Mutating a nanobody against a BrnT family toxin

The target is a bacterial BrnT family toxin: MDFEWDEAKNEANRLKHGIDFADAVAIFQGPVVTWHDMRMSYGELREISIGAMANAVIVTLVHTDRSGRRRIISARRASRRERIVYETAL

The starting nanobody, numbered sequentially along its chain, is: QVQLVESGGGLVRPGGSLRLSCAASGSILGIYALGWYRQAPGKQRELVARIFRDGSTNYADSVKGRFTISRDNAKNAVYLQMNSLKPEDTAVYYCNAIVLAGDPGVYWGQGTQVTVSS

This is the structural model for those sequences.
Amino acid sequence: MDFEWDEAKNEANRLKHGIDFADAVAIFQGPVVTWHDMRMSYGELREISIGAMANAVIVTLVHTDRSGRRRIISARRASRRERIVYETAL
Amino acid sequence: QVQLVESGGGLVRPGGSLRLSCAASGSILGIYALGWYRQAPGKQRELVARIFRDGSTNYADSVKGRFTISRDNAKNAVYLQMNSLKPEDTAVYYCNAIVLAGDPGVYWGQGTQVTVSS
């Protein structure tokens, strides 16, 4: 699976959320729960995935498909309710 | 917020059938999965069956071949057809919703009693 991102957005994400996109994409090496947003309001199809990073932190990752590559848009720690969703859906 | 209302529980003899229904209402557009759990006295609540947004399903081994989960998207309802019921199926059955978008969370109904006895 191939990933891509804007490095300026990755730097902003590190400052805001303390998470680097390169670490966040590790969630796809284990179980993930993914929701596909079919609405056209974003100008492109967006997905939300919840999963565990290598350090066991549960992350909510926003991403989209760009010509077969997964583009990372944002990554943050999952909220308490999102963690419960992840645990329940596995 | 999502509200879940179960119906269809009751008393049935071994080998009989019941159909459970669950109506979902409220902020339902973000529902990732709907399903059924059950809890017998003195036991932990266990997953019985789940149906995902894409129509795929998952069943507990103990009910495979006997129970069927299905969904009516127009009514926002999920059903559990329970055939060949056994005394071991006696439990309170809970409807469950997993919501990822909008108001994320895990939501439960109040439960409906199923009793399988002669």
């Amino acid at each position: 699976m191939d990933f891509e991102w804007d490095e300026a957005k990755n730097e902003a994400n590190r400052l805001k959320h303390g998470i680097d996109f390169a670490d966040a994409v590790a969630i796809f090496q284990g179980p993930v729960v993914t929701w596909h947003d079919m609405r056209m309001s974003y100008g492109e199809l967006r997905e939300i995935s919840i999963g565990a990073m290598a350090n066991a932190v549960i992350v909510t990752l926003v991403h989209t498909d760009r010509s077969g590559r997964r583009r990372i848009i944002s990554a943050r720690r999952a909220s308490r309710r999102e963690r419960i969703v992840y645990e329940t859906a596995l | 917020q999502v509200q879940l209302v179960e119906s269809g529980g009751g008393l049935v003899r071994p080998g009989g059938s019941l159909r459970l229904s669950c109506a979902a209402s409220g902020s339902i557009l973000g529902i990732y999965a709907l399903g059924w759990y059950r809890q017998a006295p003195g036991k932990q609540r266990e997953l019985v069956a789940r149906i995902f947004r894409d129509g795929s399903t998952n069943y507990a081994d103990s009910v495979k071949g006997r129970f069927t989960i299905s969904r009516d998207n127009a009514k926002n309802a999920v059903y559990l057809q329970m055939n060949s019921l056994k005394p071991e199926d006696t439990a309170v059955y809970y409807c469950n919703a997993i919501v990822l978008a909008g108001d994320p969370g895990v939501y439960w109904g109040q439960g409906t009693q199923v009793t399988v006895s002669s």

All structures and outcomes here are computed predictions, and none has been tested experimentally.

The first mutant, P104→Y/G105→Q in the binder's CDR3, is a far poorer predicted binder than the starting design. P104 originally rests against target E82 and hydrogen-bonds through its backbone to target R81, both in a helix, while G105 only grazes that helix. The mutant has no reliable pose, perhaps because a loop shaped by proline and glycine cannot accept two larger residues. The starting design remains the template, the best design so far, on which each mutant is built and against which it is judged.

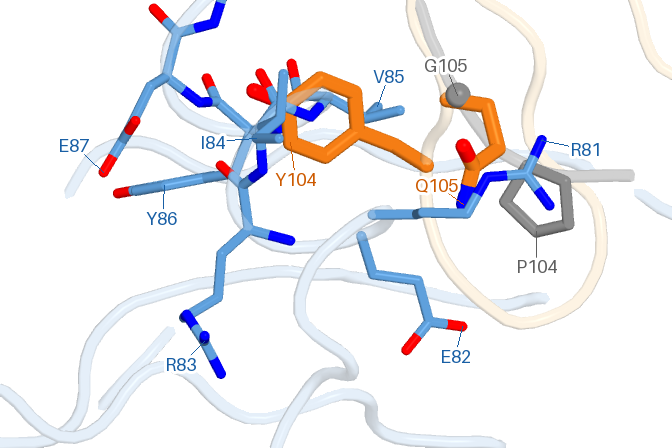
P104→Y/G105→Q laid onto the template's pose near target R81, E82 and V85, with old side chains gray, new ones orange and target residues blue. The close-ups each come from a single predicted structure, whose polar contacts are dashed; only those that persist from model to model count as bonds in the text.

G30→V/G105→I scores below the template. In CDR1, V30 gives up the glycine's faint contact with target W35, and I105 does no more than glycine did near target R81 and V85. Binder Y37 and R50 gain hydrogen bonds to the target backbone, but binder R53 loses its hold on target W35 and H36, and binder I98 leaves target V85. The added hydrophobic bulk seems to shift the interface without finding a place to pack.

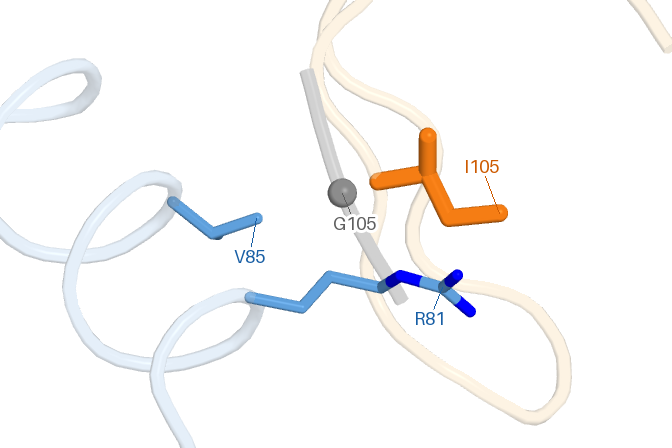
G105→I beside target R81 and V85.

With A101→S/G105→D in CDR3, predicted affinity is higher, and this mutant becomes the template. D105 lies against target R81 and forms a salt bridge with it, a natural pairing of opposite charges. S101 touches target W35 more lightly than alanine did, but binder L100 gains a backbone hydrogen bond to W35, and binder P104 now packs on target W35 and V85. Binder R53 loses its contacts, and binder Y32 leaves target V33. The salt bridge is an appealing explanation, though the two mutations are not tested apart.

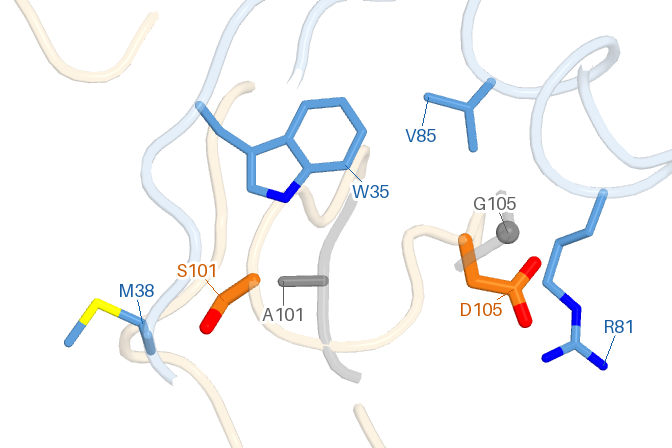
A101→S/G105→D with target W35, M38, R81 and V85.

S101→L/P104→G brings a large predicted loss and no trustworthy pose. In the template, S101 only brushes target W35 and M38, whereas P104 sits against target W35, E82 and V85, spanning a strand and the helix. Glycine removes that packing surface and frees the backbone, which may let the loop lose its shape.

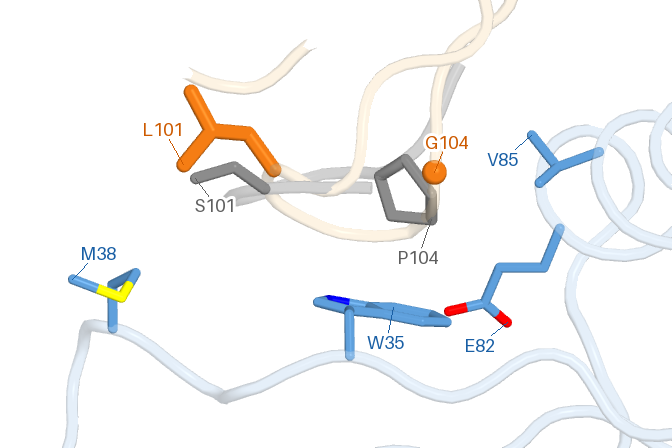
S101→L/P104→G laid onto the template's pose, with target W35, M38, E82 and V85.

P104→L/D105→E is computed to be strongly unfavorable, and its placement on the target is uncertain. These mutations look mild, since position 104 stays nonpolar and 105 stays acidic. Yet leucine lacks proline's backbone constraint, and glutamate carries its charge one carbon farther out than the aspartate paired with target R81. Geometry may matter here as much as chemical class.

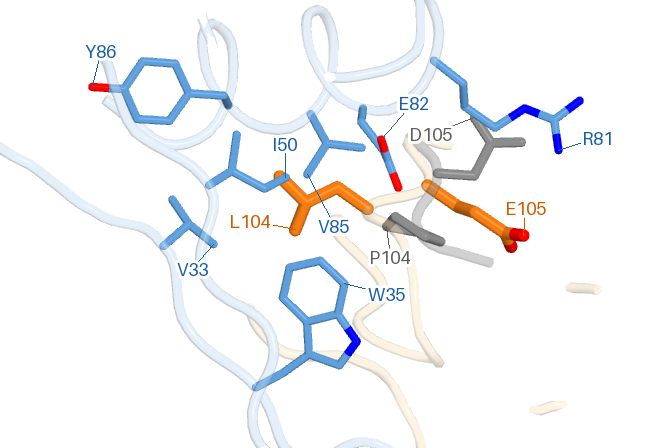
P104→L/D105→E laid onto the template's pose, near target W35, R81, E82 and V85.

Y32→T/R50→K/N96→Q/D105→L scores far below the template and yields no dependable pose. Binder Y32 and N96 have little contact to lose at this stage. The likelier costs are at R50 in CDR2, which hydrogen-bonds to the backbone of target T88, and at D105, where leucine cannot form the salt bridge to target R81. With four mutations, the blame cannot be assigned.

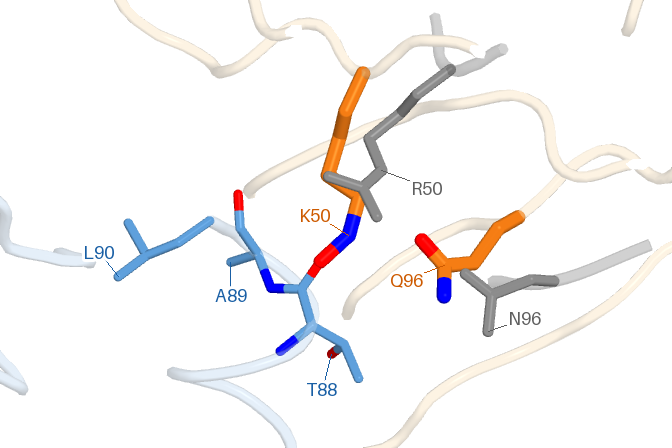
R50→K and N96→Q near target T88, A89 and L90.

Predicted affinity is lower for S56→I/I98→V. Position 56 in CDR2 has no lasting target contact with either side chain, and V98 in CDR3 packs on target T88 and A89 just as isoleucine does. The contacts do not explain this loss.

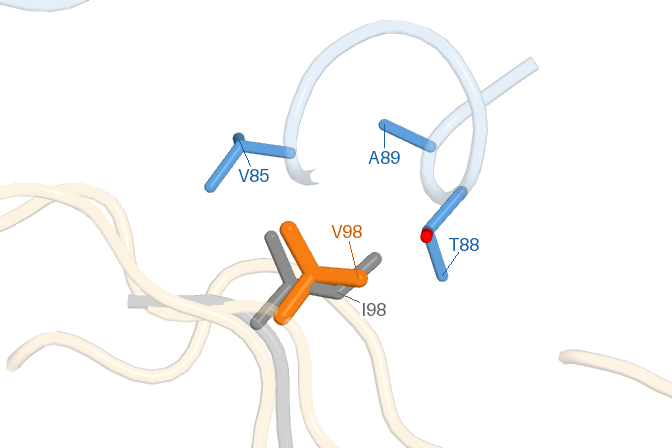
I98→V beside target V85, T88 and A89.

R50→K/S101→K/D103→R/P104→L is a much poorer predicted binder, with no convincing pose. It alters the arginine that bonds to target T88 and removes the proline lying on target W35, E82 and V85. It also adds two positive charges to CDR3, one replacing an aspartate near target R81, so repulsion may contribute.

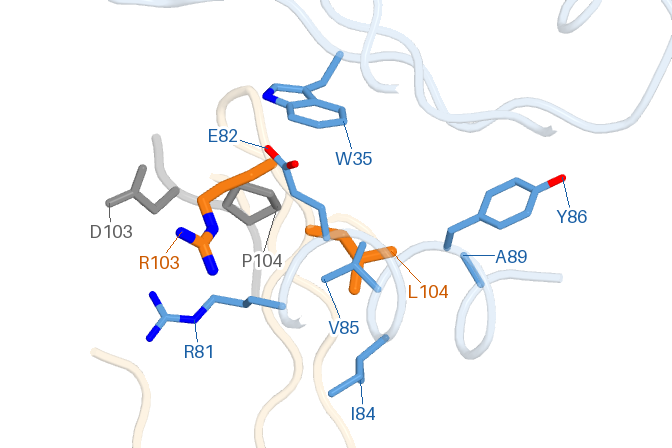
D103→R and P104→L laid onto the template's pose, near target W35, R81, E82 and V85.

For R50→E/G102→W the predicted loss is large, and the binder finds no reliable position. Arginine can donate hydrogen bonds to backbone carbonyls such as that of target T88, whereas a charged glutamate cannot. In CDR3, G102 only skims target W35, and tryptophan may be too large for that spot.

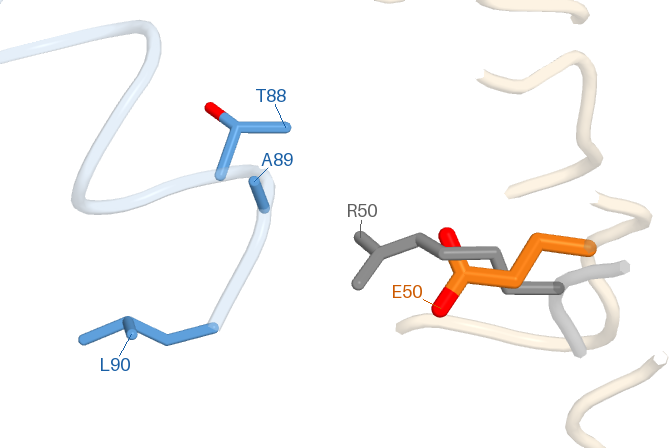
R50→E near target T88, A89 and L90.

G30→F/G102→A is computed to be favorable and becomes the new template. F30 reaches target M38, where glycine had no steady contact, and A102 packs on R39 in a target loop. The backbone hydrogen bond to target W35 passes from binder L100 to S101, and binder D103 forms a salt bridge with target R81. Both mutations add nonpolar contact, and alanine may also steady the loop, but their contributions cannot be separated.

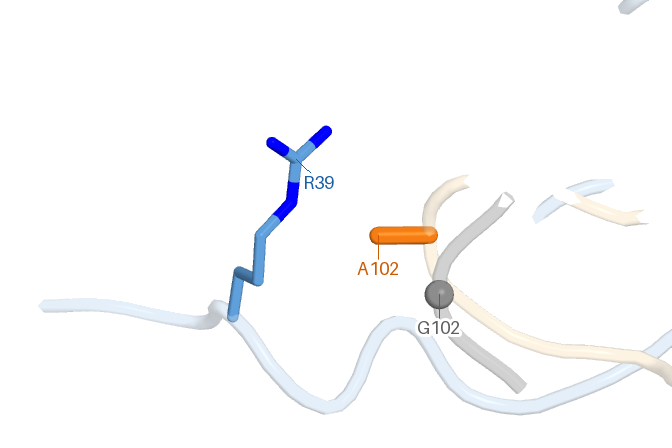
G102→A beside target R39.

I28→T/A33→L/R53→S/I98→V scores above the template and replaces it. Binder positions 28 and 53 make no steady contact before or after. In CDR1, L33 reaches target A89, which alanine did not, while V98 packs on target V85 and T88 where isoleucine covered T88 and A89. Binder Y32 settles on target V33 and A89, and binder R50 adds a hydrogen bond to the backbone of target L90, although binder F30 leaves target M38. Since I98→V earlier accompanied a predicted loss, valine may suit this site only when a larger neighbor such as L33 covers A89.

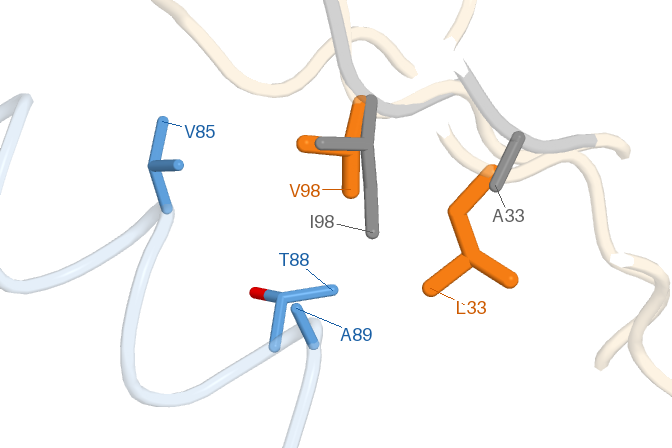
A33→L and I98→V against target V85, T88 and A89.

L100→G/V106→F is a far poorer predicted binder, without a credible pose. These CDR3 residues cover two parts of the target, with L100 on V33 and W35 of the strand and V106 on I84, V85 and T88 of the helix. Glycine strips away the first contact, and phenylalanine may crowd the second.

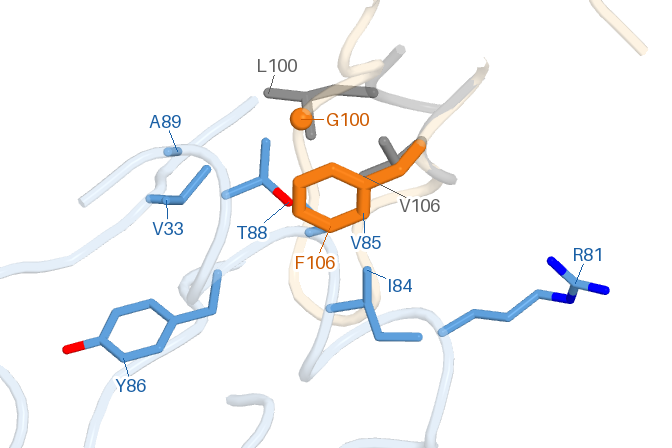
L100→G/V106→F laid onto the template's pose, near target V33, I84, V85 and T88.

Predicted affinity is much lower with L100→P/D105→K, and again no pose can be trusted. Proline restricts the backbone and lacks leucine's reach toward target V33 and W35. Lysine puts a positive charge where aspartate paired with target R81. Either could plausibly dislodge CDR3.

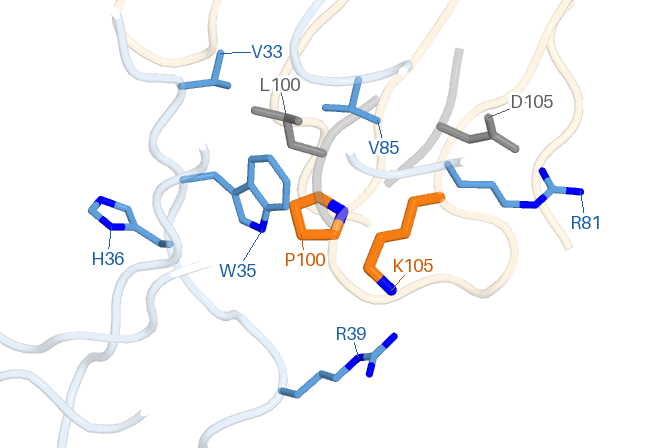
L100→P/D105→K near target V33, W35 and R81.

L33→A/N96→L/L100→S/S101→G scores well below the template, by a large margin. Binder A33 no longer reaches target A89, S100 keeps target W35 but loses target V33, and G101 lacks the backbone hydrogen bond to W35. Binder L96 does pack on target T88, which asparagine only brushed, but binder V98 loses that same contact. The smaller side chains appear to leave too much nonpolar surface uncovered.

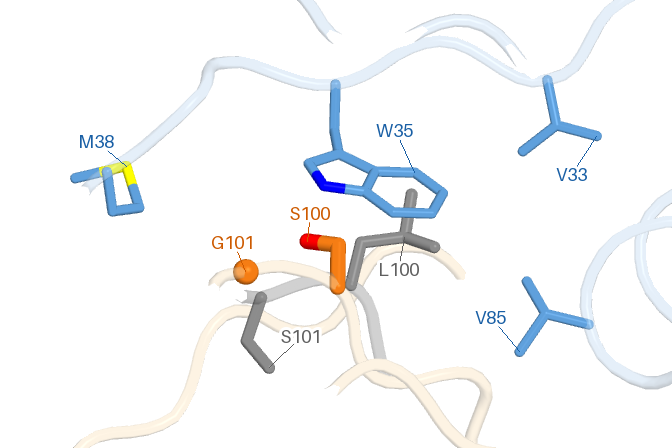
L100→S and S101→G with target V33, W35, M38 and V85.

F52→L/P104→A produces a large predicted loss. In CDR2, L52 gives up phenylalanine's light touch on target A89. A104 still meets target W35 but trades target E82 for V85, while binder Y32 loses target V33 and binder V98 loses V85. Even a small replacement for proline accompanies looser packing elsewhere, which suggests that the ring helps organize the loop, although F52→L may share the cost.

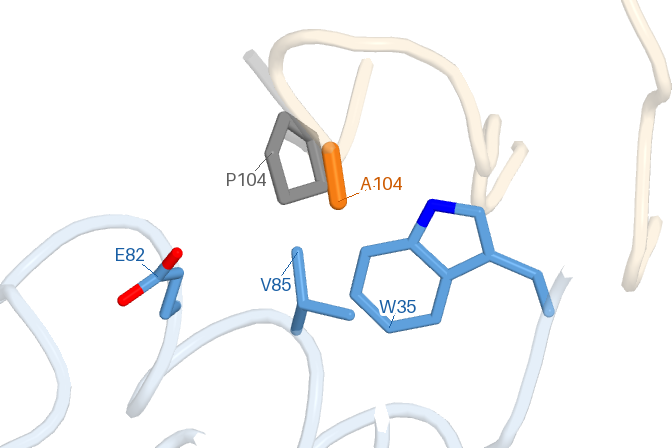
P104→A with target W35, E82 and V85.

L33→K/R50→K is computed to be highly unfavorable. Binder K33 still packs on target A89 and adds a hydrogen bond to the backbone of target T88. However, R50 bonds to the backbones of target T88, A89 and L90, and K50 keeps only the last of these. Binder V98 also moves from target V85 to A89, as binder P104 picks up V85. Arginine's broad guanidinium group probably spans the carbonyls at the helix end in a way that lysine's single amino group cannot.

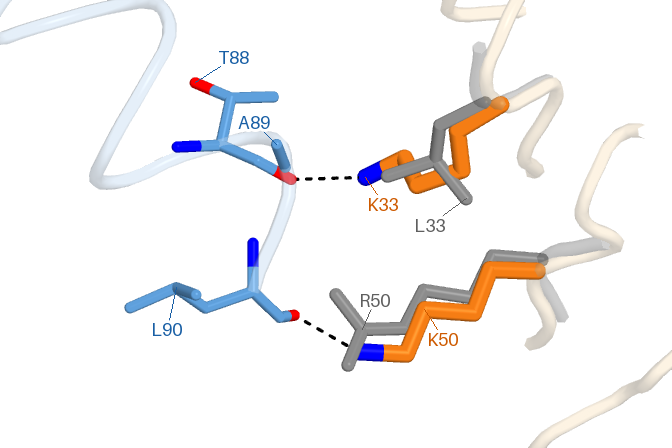
L33→K/R50→K at target T88, A89 and L90.

L33→V/A102→Q is a poorer predicted binder. The shorter V33 on the binder only grazes target A89, and binder V98 loses target V85. Q102 packs on target R39 as alanine does, so the reduced reach at position 33 is the more visible cost.

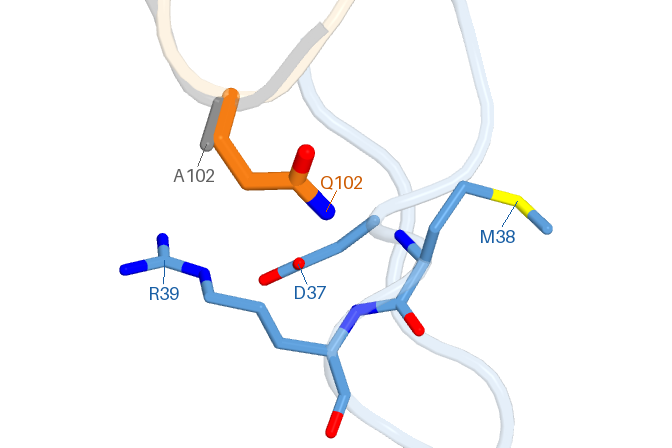
A102→Q beside target D37, M38 and R39.

With R50→N/V98→P/P104→F/D105→R, predicted affinity is far lower and no reliable pose emerges. Asparagine is probably too short to bond along target T88 to L90, and arginine at 105 would face the like charge of target R81. Introducing proline at 98, which packs on target V85 and T88, and removing it at 104 could also reshape CDR3.

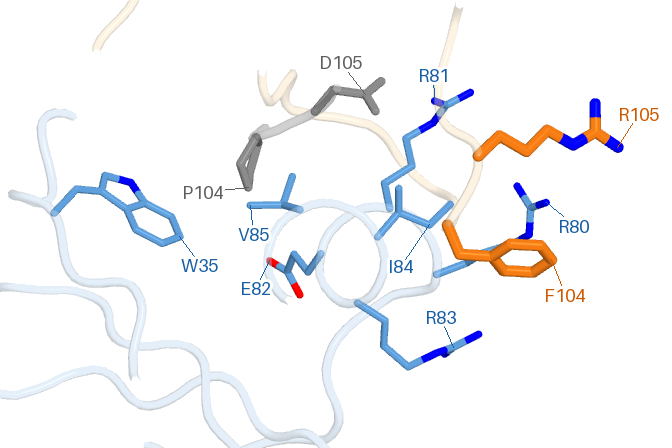
P104→F and D105→R laid onto the template's pose, near target W35, R81, E82 and V85.

The best design overall carries I28→T/G30→F/A33→L/R53→S/I98→V/A101→S/G102→A/G105→D. It is a far better predicted binder than the starting design, with moderate confidence in its modelled interface. Its sequence is: QVQLVESGGGLVRPGGSLRLSCAASGSTLFIYLLGWYRQAPGKQRELVARIFSDGSTNYADSVKGRFTISRDNAKNAVYLQMNSLKPEDTAVYYCNAVVLSADPDVYWGQGTQVTVSS

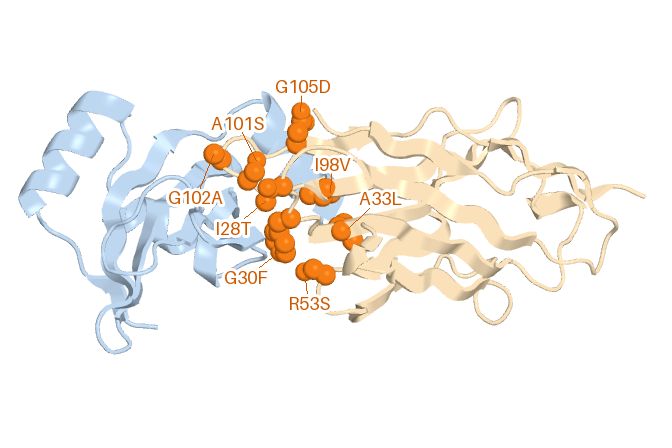
The whole final complex, with the target pale blue, the binder pale orange and side chains that differ from the start as orange spheres.

Taken together, the predictions favor a binder that covers both the target's V33/W35 strand and its helix from R81 to A89, though every mutant combines mutations and so each individual role is an inference. On the strand side, they favor leucine at binder position 100, tyrosine at 32, a backbone hydrogen bond from 101 to target W35, and a small residue such as alanine at 102 against target R39. Proline at 104 links the strand to the helix. Along the helix, they favor aspartate at 105 for target R81, compact nonpolar side chains at 98 and 106 against target V85 and T88, leucine at 33 to reach target A89, and arginine at 50 for the backbone of target T88 to L90.

The predictions argue against replacing binder R50, L100 or P104, since every mutant that does so shows a large computed loss. They also disfavor positive charge facing target R81, shorter side chains at binder position 33, and bulky aromatic residues at 102, 104 or 106 in CDR3.